# Side-chain swaps in a minibinder against an IS110-family transposase

Target, an IS116/IS110/IS902 family transposase from Pseudomonadota: MIKSIVTDLAPELMARNAIGLNSAAQLLLTAGDNPERLKSEASFAALCGVSPVPASSGKTTRHRLNRGGDRAANSAIHIIAIGRLRLDPRTQEYVARRVAQGHSKLEAIRCLKRYIAREVFGIIVRRHKQINQAQIAA

Starting binder, 68 residues: ESFKEKMLKHFSKEDLEEFIKELKENPELKKYYESLVYKAKNDPSSGLTLDEAFMVVFIYFLEEKENQ

Structure prediction before any mutation:
Amino acid sequence: MIKSIVTDLAPELMARNAIGLNSAAQLLLTAGDNPERLKSEASFAALCGVSPVPASSGKTTRHRLNRGGDRAANSAIHIIAIGRLRLDPRTQEYVARRVAQGHSKLEAIRCLKRYIAREVFGIIVRRHKQINQAQIAA
Amino acid sequence: ESFKEKMLKHFSKEDLEEFIKELKENPELKKYYESLVYKAKNDPSSGLTLDEAFMVVFIYFLEEKENQ
Repeated sequence: MIKSIVTDLAPELMARNAIGLNSAAQLLLTAGDNPERLKSEASFAALCGVSPVPASSGKTTRHRLNRGGDRAANSAIHIIAIGRLRLDPRTQEYVARRVAQGHSKLEAIRCLKRYIAREVFGIIVRRHKQINQAQIAA
Repeated sequence: ESFKEKMLKHFSKEDLEEFIKELKENPELKKYYESLVYKAKNDPSSGLTLDEAFMVVFIYFLEEKENQ
């Protein structure tokens, strides 16, 4: 049952560009360990450490990045982003447009990571709805 | 020209030098870098290259520095 859900979700994630087995597995593990963070895209982005960080004295924000967020999930999102920058012309064009608009390369990469987190969240939430619907219909 | 070389053109030499120094002096950062290098060398399913491992950790360092 739990194994089936993980197995079913990994192929959908891996169908997206530059999401390999290792990254997919980590993101699914993080989601499974933190079901309350799947209530919104913003909560999942914060879990992955890619939400915009407000100005602060650092204590609360650092705890979210280091302890309230999942460092392994953050690493998985980051690996996907860098792989897309190497291999995917559409990602390269997106980042080039952000830089041409006056954004730094670093900020453009932050935007890319937020986009990827949104993409992953959508896949996980859609699959949960499909599983729930199939169980109701059976 | 390698992927790492292309990417580094977008960042200051000073930031790169600071990163190299921090890799030598910060055990947590060094451990993170070594874990990605190990994955790149030993886990073909990762798809991770050594250049990508370097860039992931360098960008992580810059983001942490900016948040301080």

The site was mostly helical. The target presented nonpolar Ile79, Ile82, Leu85, Leu106 and Ile109, polar Asn22, Ser75 and His78, and basic Arg71, Arg86, Lys105, Arg110 and Lys113. The binder met them with helices 1, 3 and 4 and neighbouring loops. All structures were predicted, and every binding outcome was inferred from them without measurement.

## 1. p.Phe11Tyr

The first swap was predicted to diminish binding. The binder's loop residue Phe11 had rested against target Lys105, whereas tyrosine only grazed Lys105, Leu106 and Ile109. Binder Glu63 also stopped packing against target Arg110. The added hydroxyl may have unseated the ring.

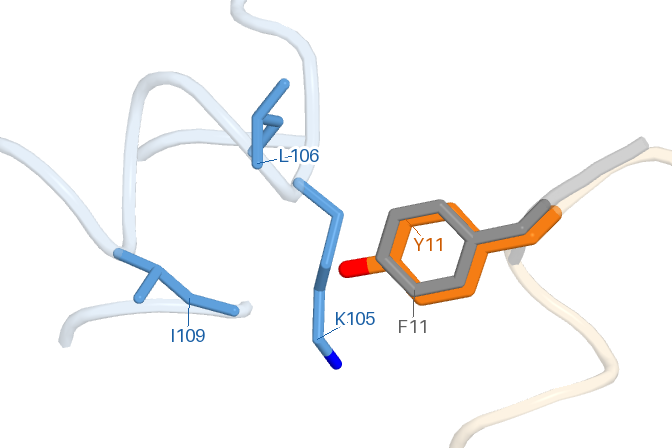
The p.Phe11Tyr swap near Lys105, Leu106 and Ile109, with the old side chain gray, the new one orange and target residues blue. Throughout, dashed lines are the polar contacts of just the one model drawn; the text follows the consensus of the predictions, so the two can differ.

## 2. p.Glu63Pro

Predicted affinity decreased sharply, and no reliable complex emerged. On binder helix 4, Glu63 had lain against target Leu106 and Arg110 and formed salt bridges with Arg110 and Lys113. Proline removed that charge and probably also strained the helix.

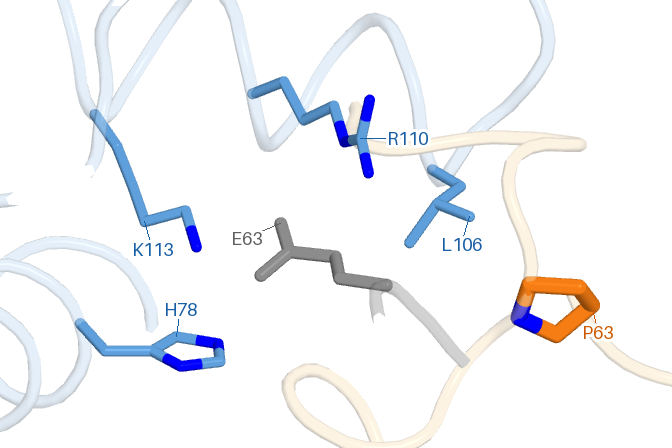
The p.Glu63Pro mutant overlaid on the earlier pose, near His78, Leu106, Arg110 and Lys113.

## 3. p.Phe3Leu

This mutant was a far poorer predicted binder, with no dependable placement. Phe3, on binder helix 1, had covered target Ile82, Leu85 and Arg86. Leucine kept the nonpolar character but perhaps lacked the broad face needed to span them.

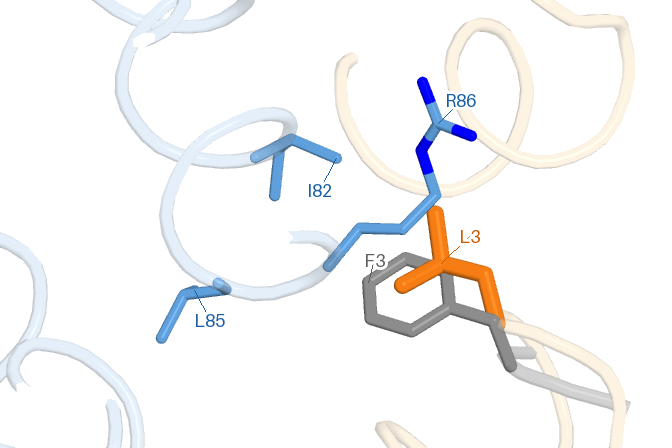
The p.Phe3Leu swap near Ile82, Leu85 and Arg86.

## 4. p.Tyr32Asn

The swap was predicted to be harmful. From binder helix 3, Tyr32 had both pressed against and hydrogen-bonded to target Ser75; asparagine, probably too short, made no lasting contact. Binder Val56 gained a backbone hydrogen bond to target His78, but binder Lys39, Leu48 and Glu63 lost their packing on Asn22, Ile79 and Arg110, respectively.

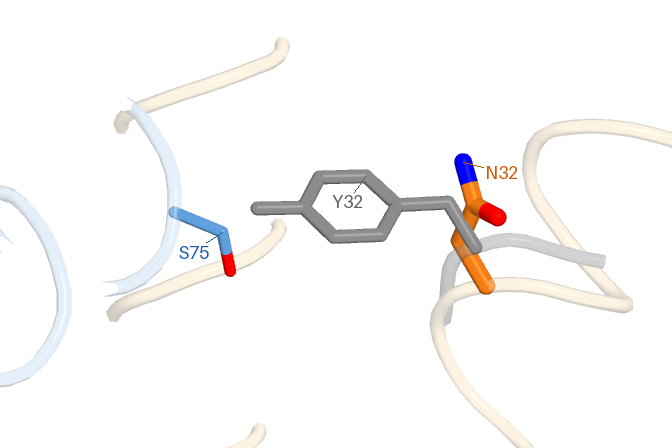
The p.Tyr32Asn swap near Ser75.

## 5. p.Phe3Tyr

Tyrosine at binder position 3 lowered predicted affinity. The ring still met target Ile82 and Arg86 and added a hydrogen bond to the Ile82 backbone. However, it left Leu85, and binder Lys39 no longer packed against target Asn22. The new bond apparently could not repay the lost packing.

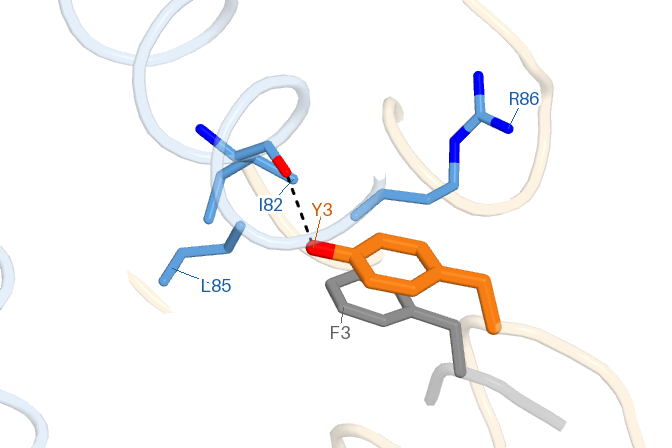
The p.Phe3Tyr swap near Ile82, Leu85 and Arg86.

## 6. p.Tyr32Val

Predicted binding fell steeply, leaving the binder's position uncertain. Valine offered neither the ring nor the hydroxyl that Tyr32 had brought to target Ser75. Like asparagine, it probably lacked the reach.

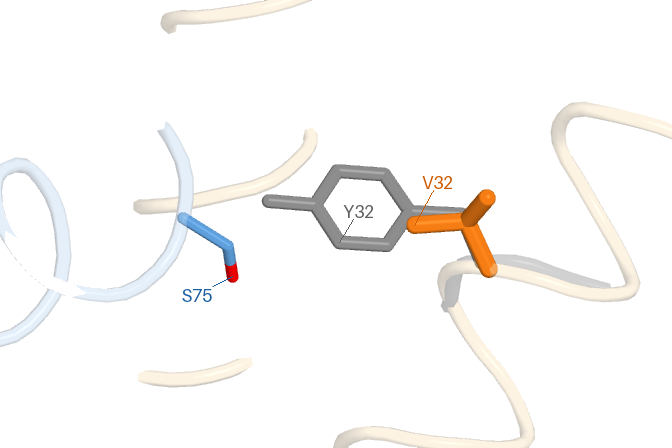
The p.Tyr32Val mutant overlaid on the earlier pose, near Ser75.

## 7. p.Val56Thr

This swap was predicted to be very harmful and gave no credible complex. Val56, on binder helix 4, had nestled against target His78, Ile79 and Ile82. Threonine has nearly the same shape, suggesting that its hydroxyl was unwelcome on this largely nonpolar patch.

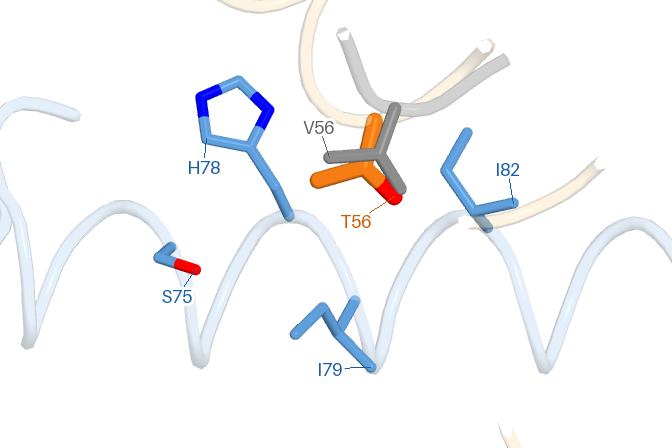
The p.Val56Thr swap near Ser75, His78, Ile79 and Ile82.

## 8. p.Val56Leu

Leucine also made a much poorer predicted binder that could not be placed reliably. It preserved valine's hydrophobicity but was longer and branched differently. The space against target His78, Ile79 and Ile82 therefore seemed selective for shape as well as chemistry.

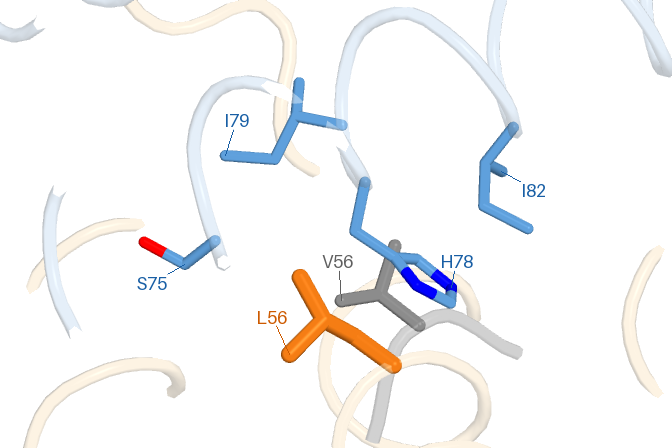
The p.Val56Leu swap near Ser75, His78, Ile79 and Ile82.

## 9. p.Tyr60His

The swap was predicted to boost binding, and this mutant became the running best. On binder helix 4, Tyr60 had hydrogen-bonded to target Arg71, while histidine merely brushed His78. The contacts did not explain the gain, though they suggested that the Arg71 bond was dispensable.

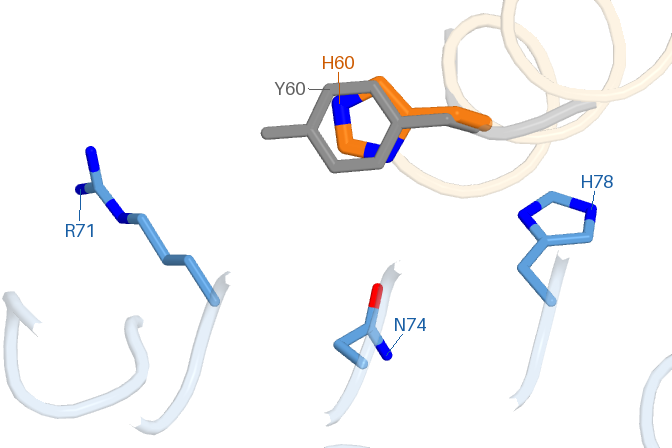
The p.Tyr60His swap near Arg71, Asn74 and His78.

## 10. p.His60Asn

Predicted affinity decreased relative to the new running best. Histidine had skimmed target His78, and asparagine skimmed both Asn74 and His78. Such faint contacts offered no clear reason for the difference. His60 was kept.

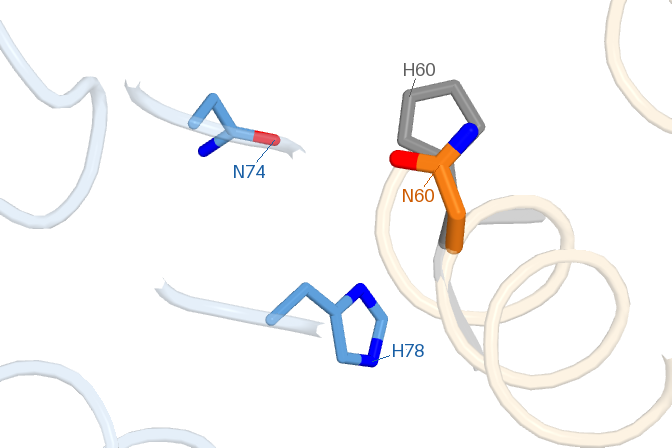
The p.His60Asn swap near Asn74 and His78.

## 11. p.Leu62Phe

A larger side chain here was predicted to diminish binding greatly. Phenylalanine packed against target Leu106, as Leu62 had from binder helix 4. Yet binder Phe11 lost contact with target Lys105, and binder Glu63 lost its salt bridge to Arg110. The ring may have displaced its neighbours.

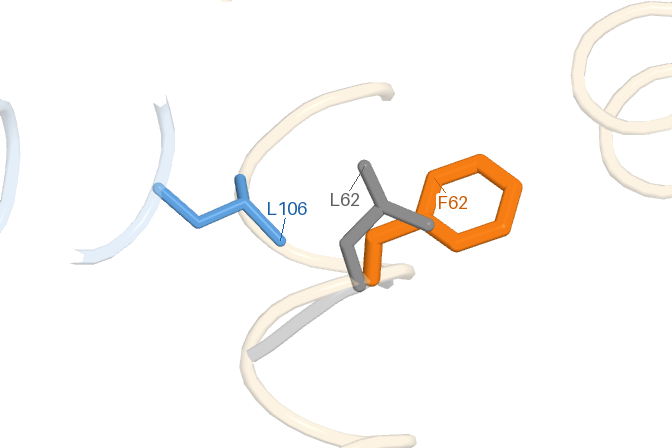
The p.Leu62Phe swap near Leu106.

## 12. p.Ser45Tyr

This swap was predicted to be harmless, with no clear benefit, so the running best stood. Serine and tyrosine both rested on target Leu21 from a binder loop. The ring found no additional partner, consistent with a position that had room to spare.

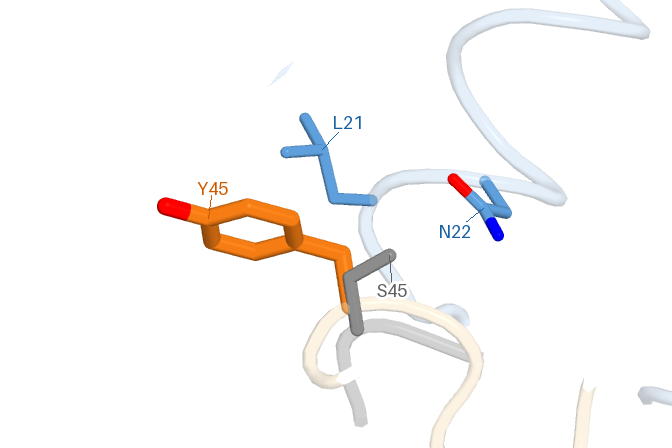
The p.Ser45Tyr swap near Leu21 and Asn22.

## 13. p.Glu63Arg

Reversing the charge sharply decreased predicted affinity and left no trustworthy pose. Where glutamate had paired with target Arg110 and Lys113, arginine would be expected to repel them. Together with the proline result, this pointed to a need for the acid.

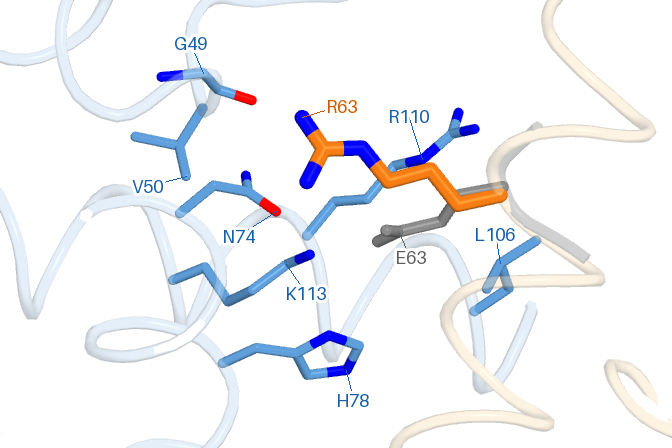
The p.Glu63Arg mutant overlaid on the earlier pose, near residues including Leu106, Arg110 and Lys113.

## 14. p.Val56Pro

The mutant was a far poorer predicted binder, without a convincing docked arrangement. Proline probably could not reproduce valine's fit against target His78, Ile79 and Ile82. Lacking a backbone NH, it may also have distorted binder helix 4.

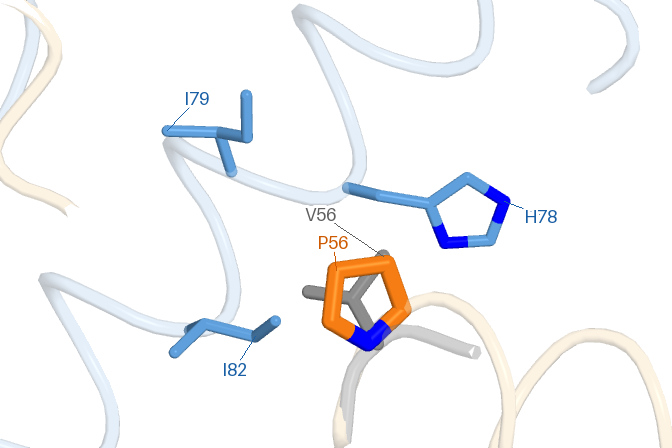
The p.Val56Pro swap near His78, Ile79 and Ile82.

## 15. p.Leu62Val

Shortening this side chain was predicted to be very harmful. Valine scarcely reached target Leu106, which leucine had packed against. Binder Ile59 also lost its packing on target Ile109, and binder Glu63 its packing on Arg110. Given the phenylalanine result, leucine's size seemed to seat this part of the helix best.

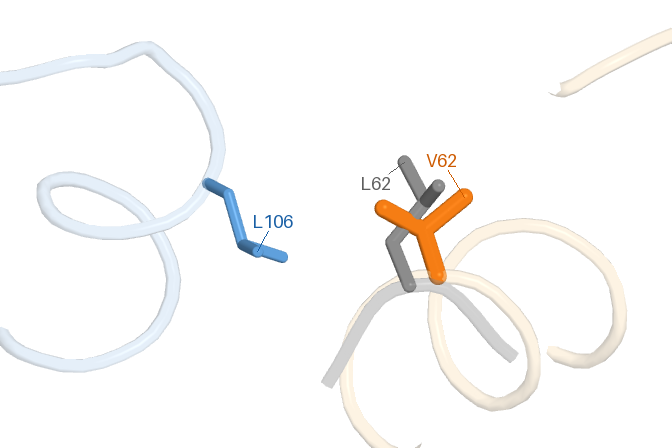
The p.Leu62Val swap near Leu106.

## 16. p.Glu52Asn

Predicted affinity dropped substantially. Glu52, on binder helix 4, had lain along target Ile82 and Arg86 and formed a salt bridge with the latter. The shorter, neutral asparagine only grazed Ile82, Gly83 and Arg86. Both length and charge probably mattered, though this swap could not separate them.

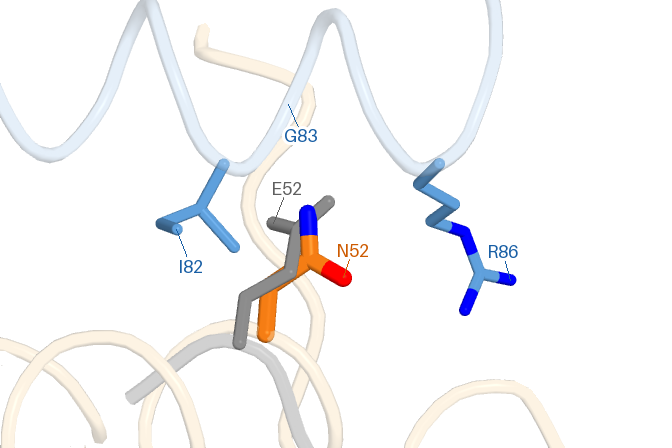
The p.Glu52Asn swap near Ile82, Gly83 and Arg86.

## 17. p.Val56Asn

Asparagine was predicted to diminish binding severely, and the complex was left unresolved. It put a polar amide where valine had met target His78, Ile79 and Ile82, likely mismatching the patch in both shape and polarity.

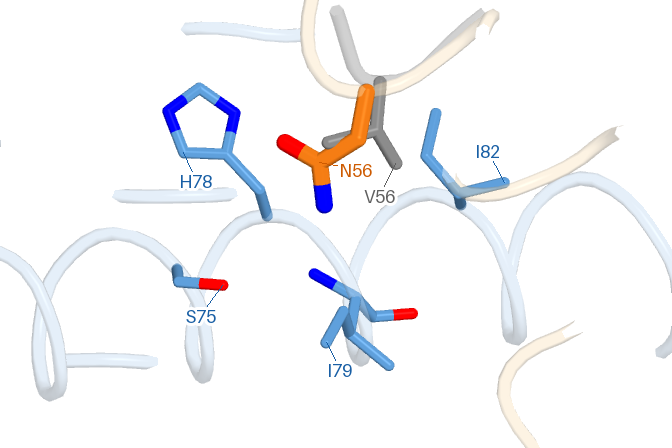
The p.Val56Asn swap near Ser75, His78, Ile79 and Ile82.

## 18. p.Met7Glu

Predicted affinity increased, and this mutant, which retained His60, became the running best. On binder helix 1, Met7 had simply leaned on target Lys105. Glutamate formed a salt bridge with that lysine and packed against Leu85. It plausibly suited this mixed surface by pairing a charged tip with a nonpolar stem.

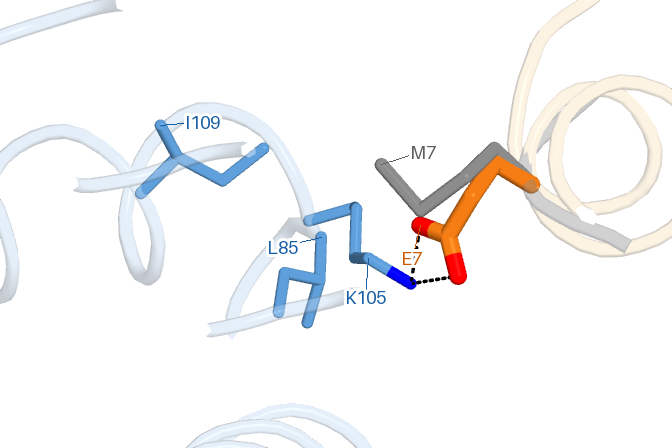
The p.Met7Glu swap near Leu85, Lys105 and Ile109.

## 19. p.Phe11Leu

This swap was predicted to be highly harmful, and no well-defined complex remained. Leucine removed the flat ring that had lain against target Lys105. Considered alongside tyrosine, it suggested that this loop position preferred an aromatic ring without a polar tip.

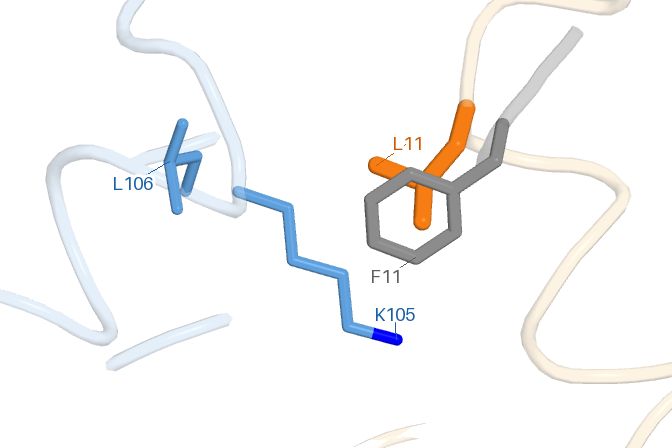
The p.Phe11Leu swap near Lys105 and Leu106.

## The final design

The best design overall was p.Met7Glu/p.Tyr60His, a far better predicted binder than the start, with a confidently modelled interface.

Final sequence: ESFKEKELKHFSKEDLEEFIKELKENPELKKYYESLVYKAKNDPSSGLTLDEAFMVVFIHFLEEKENQ

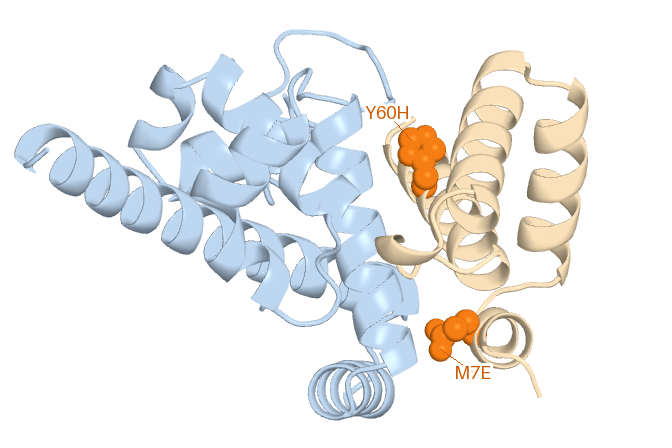
The final complex, with the target pale blue, the binder pale orange and the changed side chains as orange spheres.

## What the target wanted

The predictions favored closely fitted nonpolar side chains on the binder: Val56 against target His78, Ile79 and Ile82, and Leu62 against Leu106. They also favored aromatic rings, with Phe3 over target Ile82, Leu85 and Arg86, Phe11 against Lys105, and Tyr32 reaching Ser75.

Around this packing, they favored acids facing the target's basic residues: binder Glu7 with Lys105, Glu52 with Arg86, and Glu63 with Arg110 and Lys113. Histidine was preferred at binder position 60 for unclear reasons, and position 45 accepted serine or tyrosine. Other contacts, including binder Ile59 with target His78, Leu106 and Ile109, and binder Glu66 with Arg110, were never tested directly.

The predictions disfavored shrinking the rings at binder positions 3, 11 and 32, adding hydroxyls at 3 and 11, resizing Leu62, removing the acids at 52 and 63, and placing proline in helix 4. At position 56, even a near match for valine carried a large predicted cost.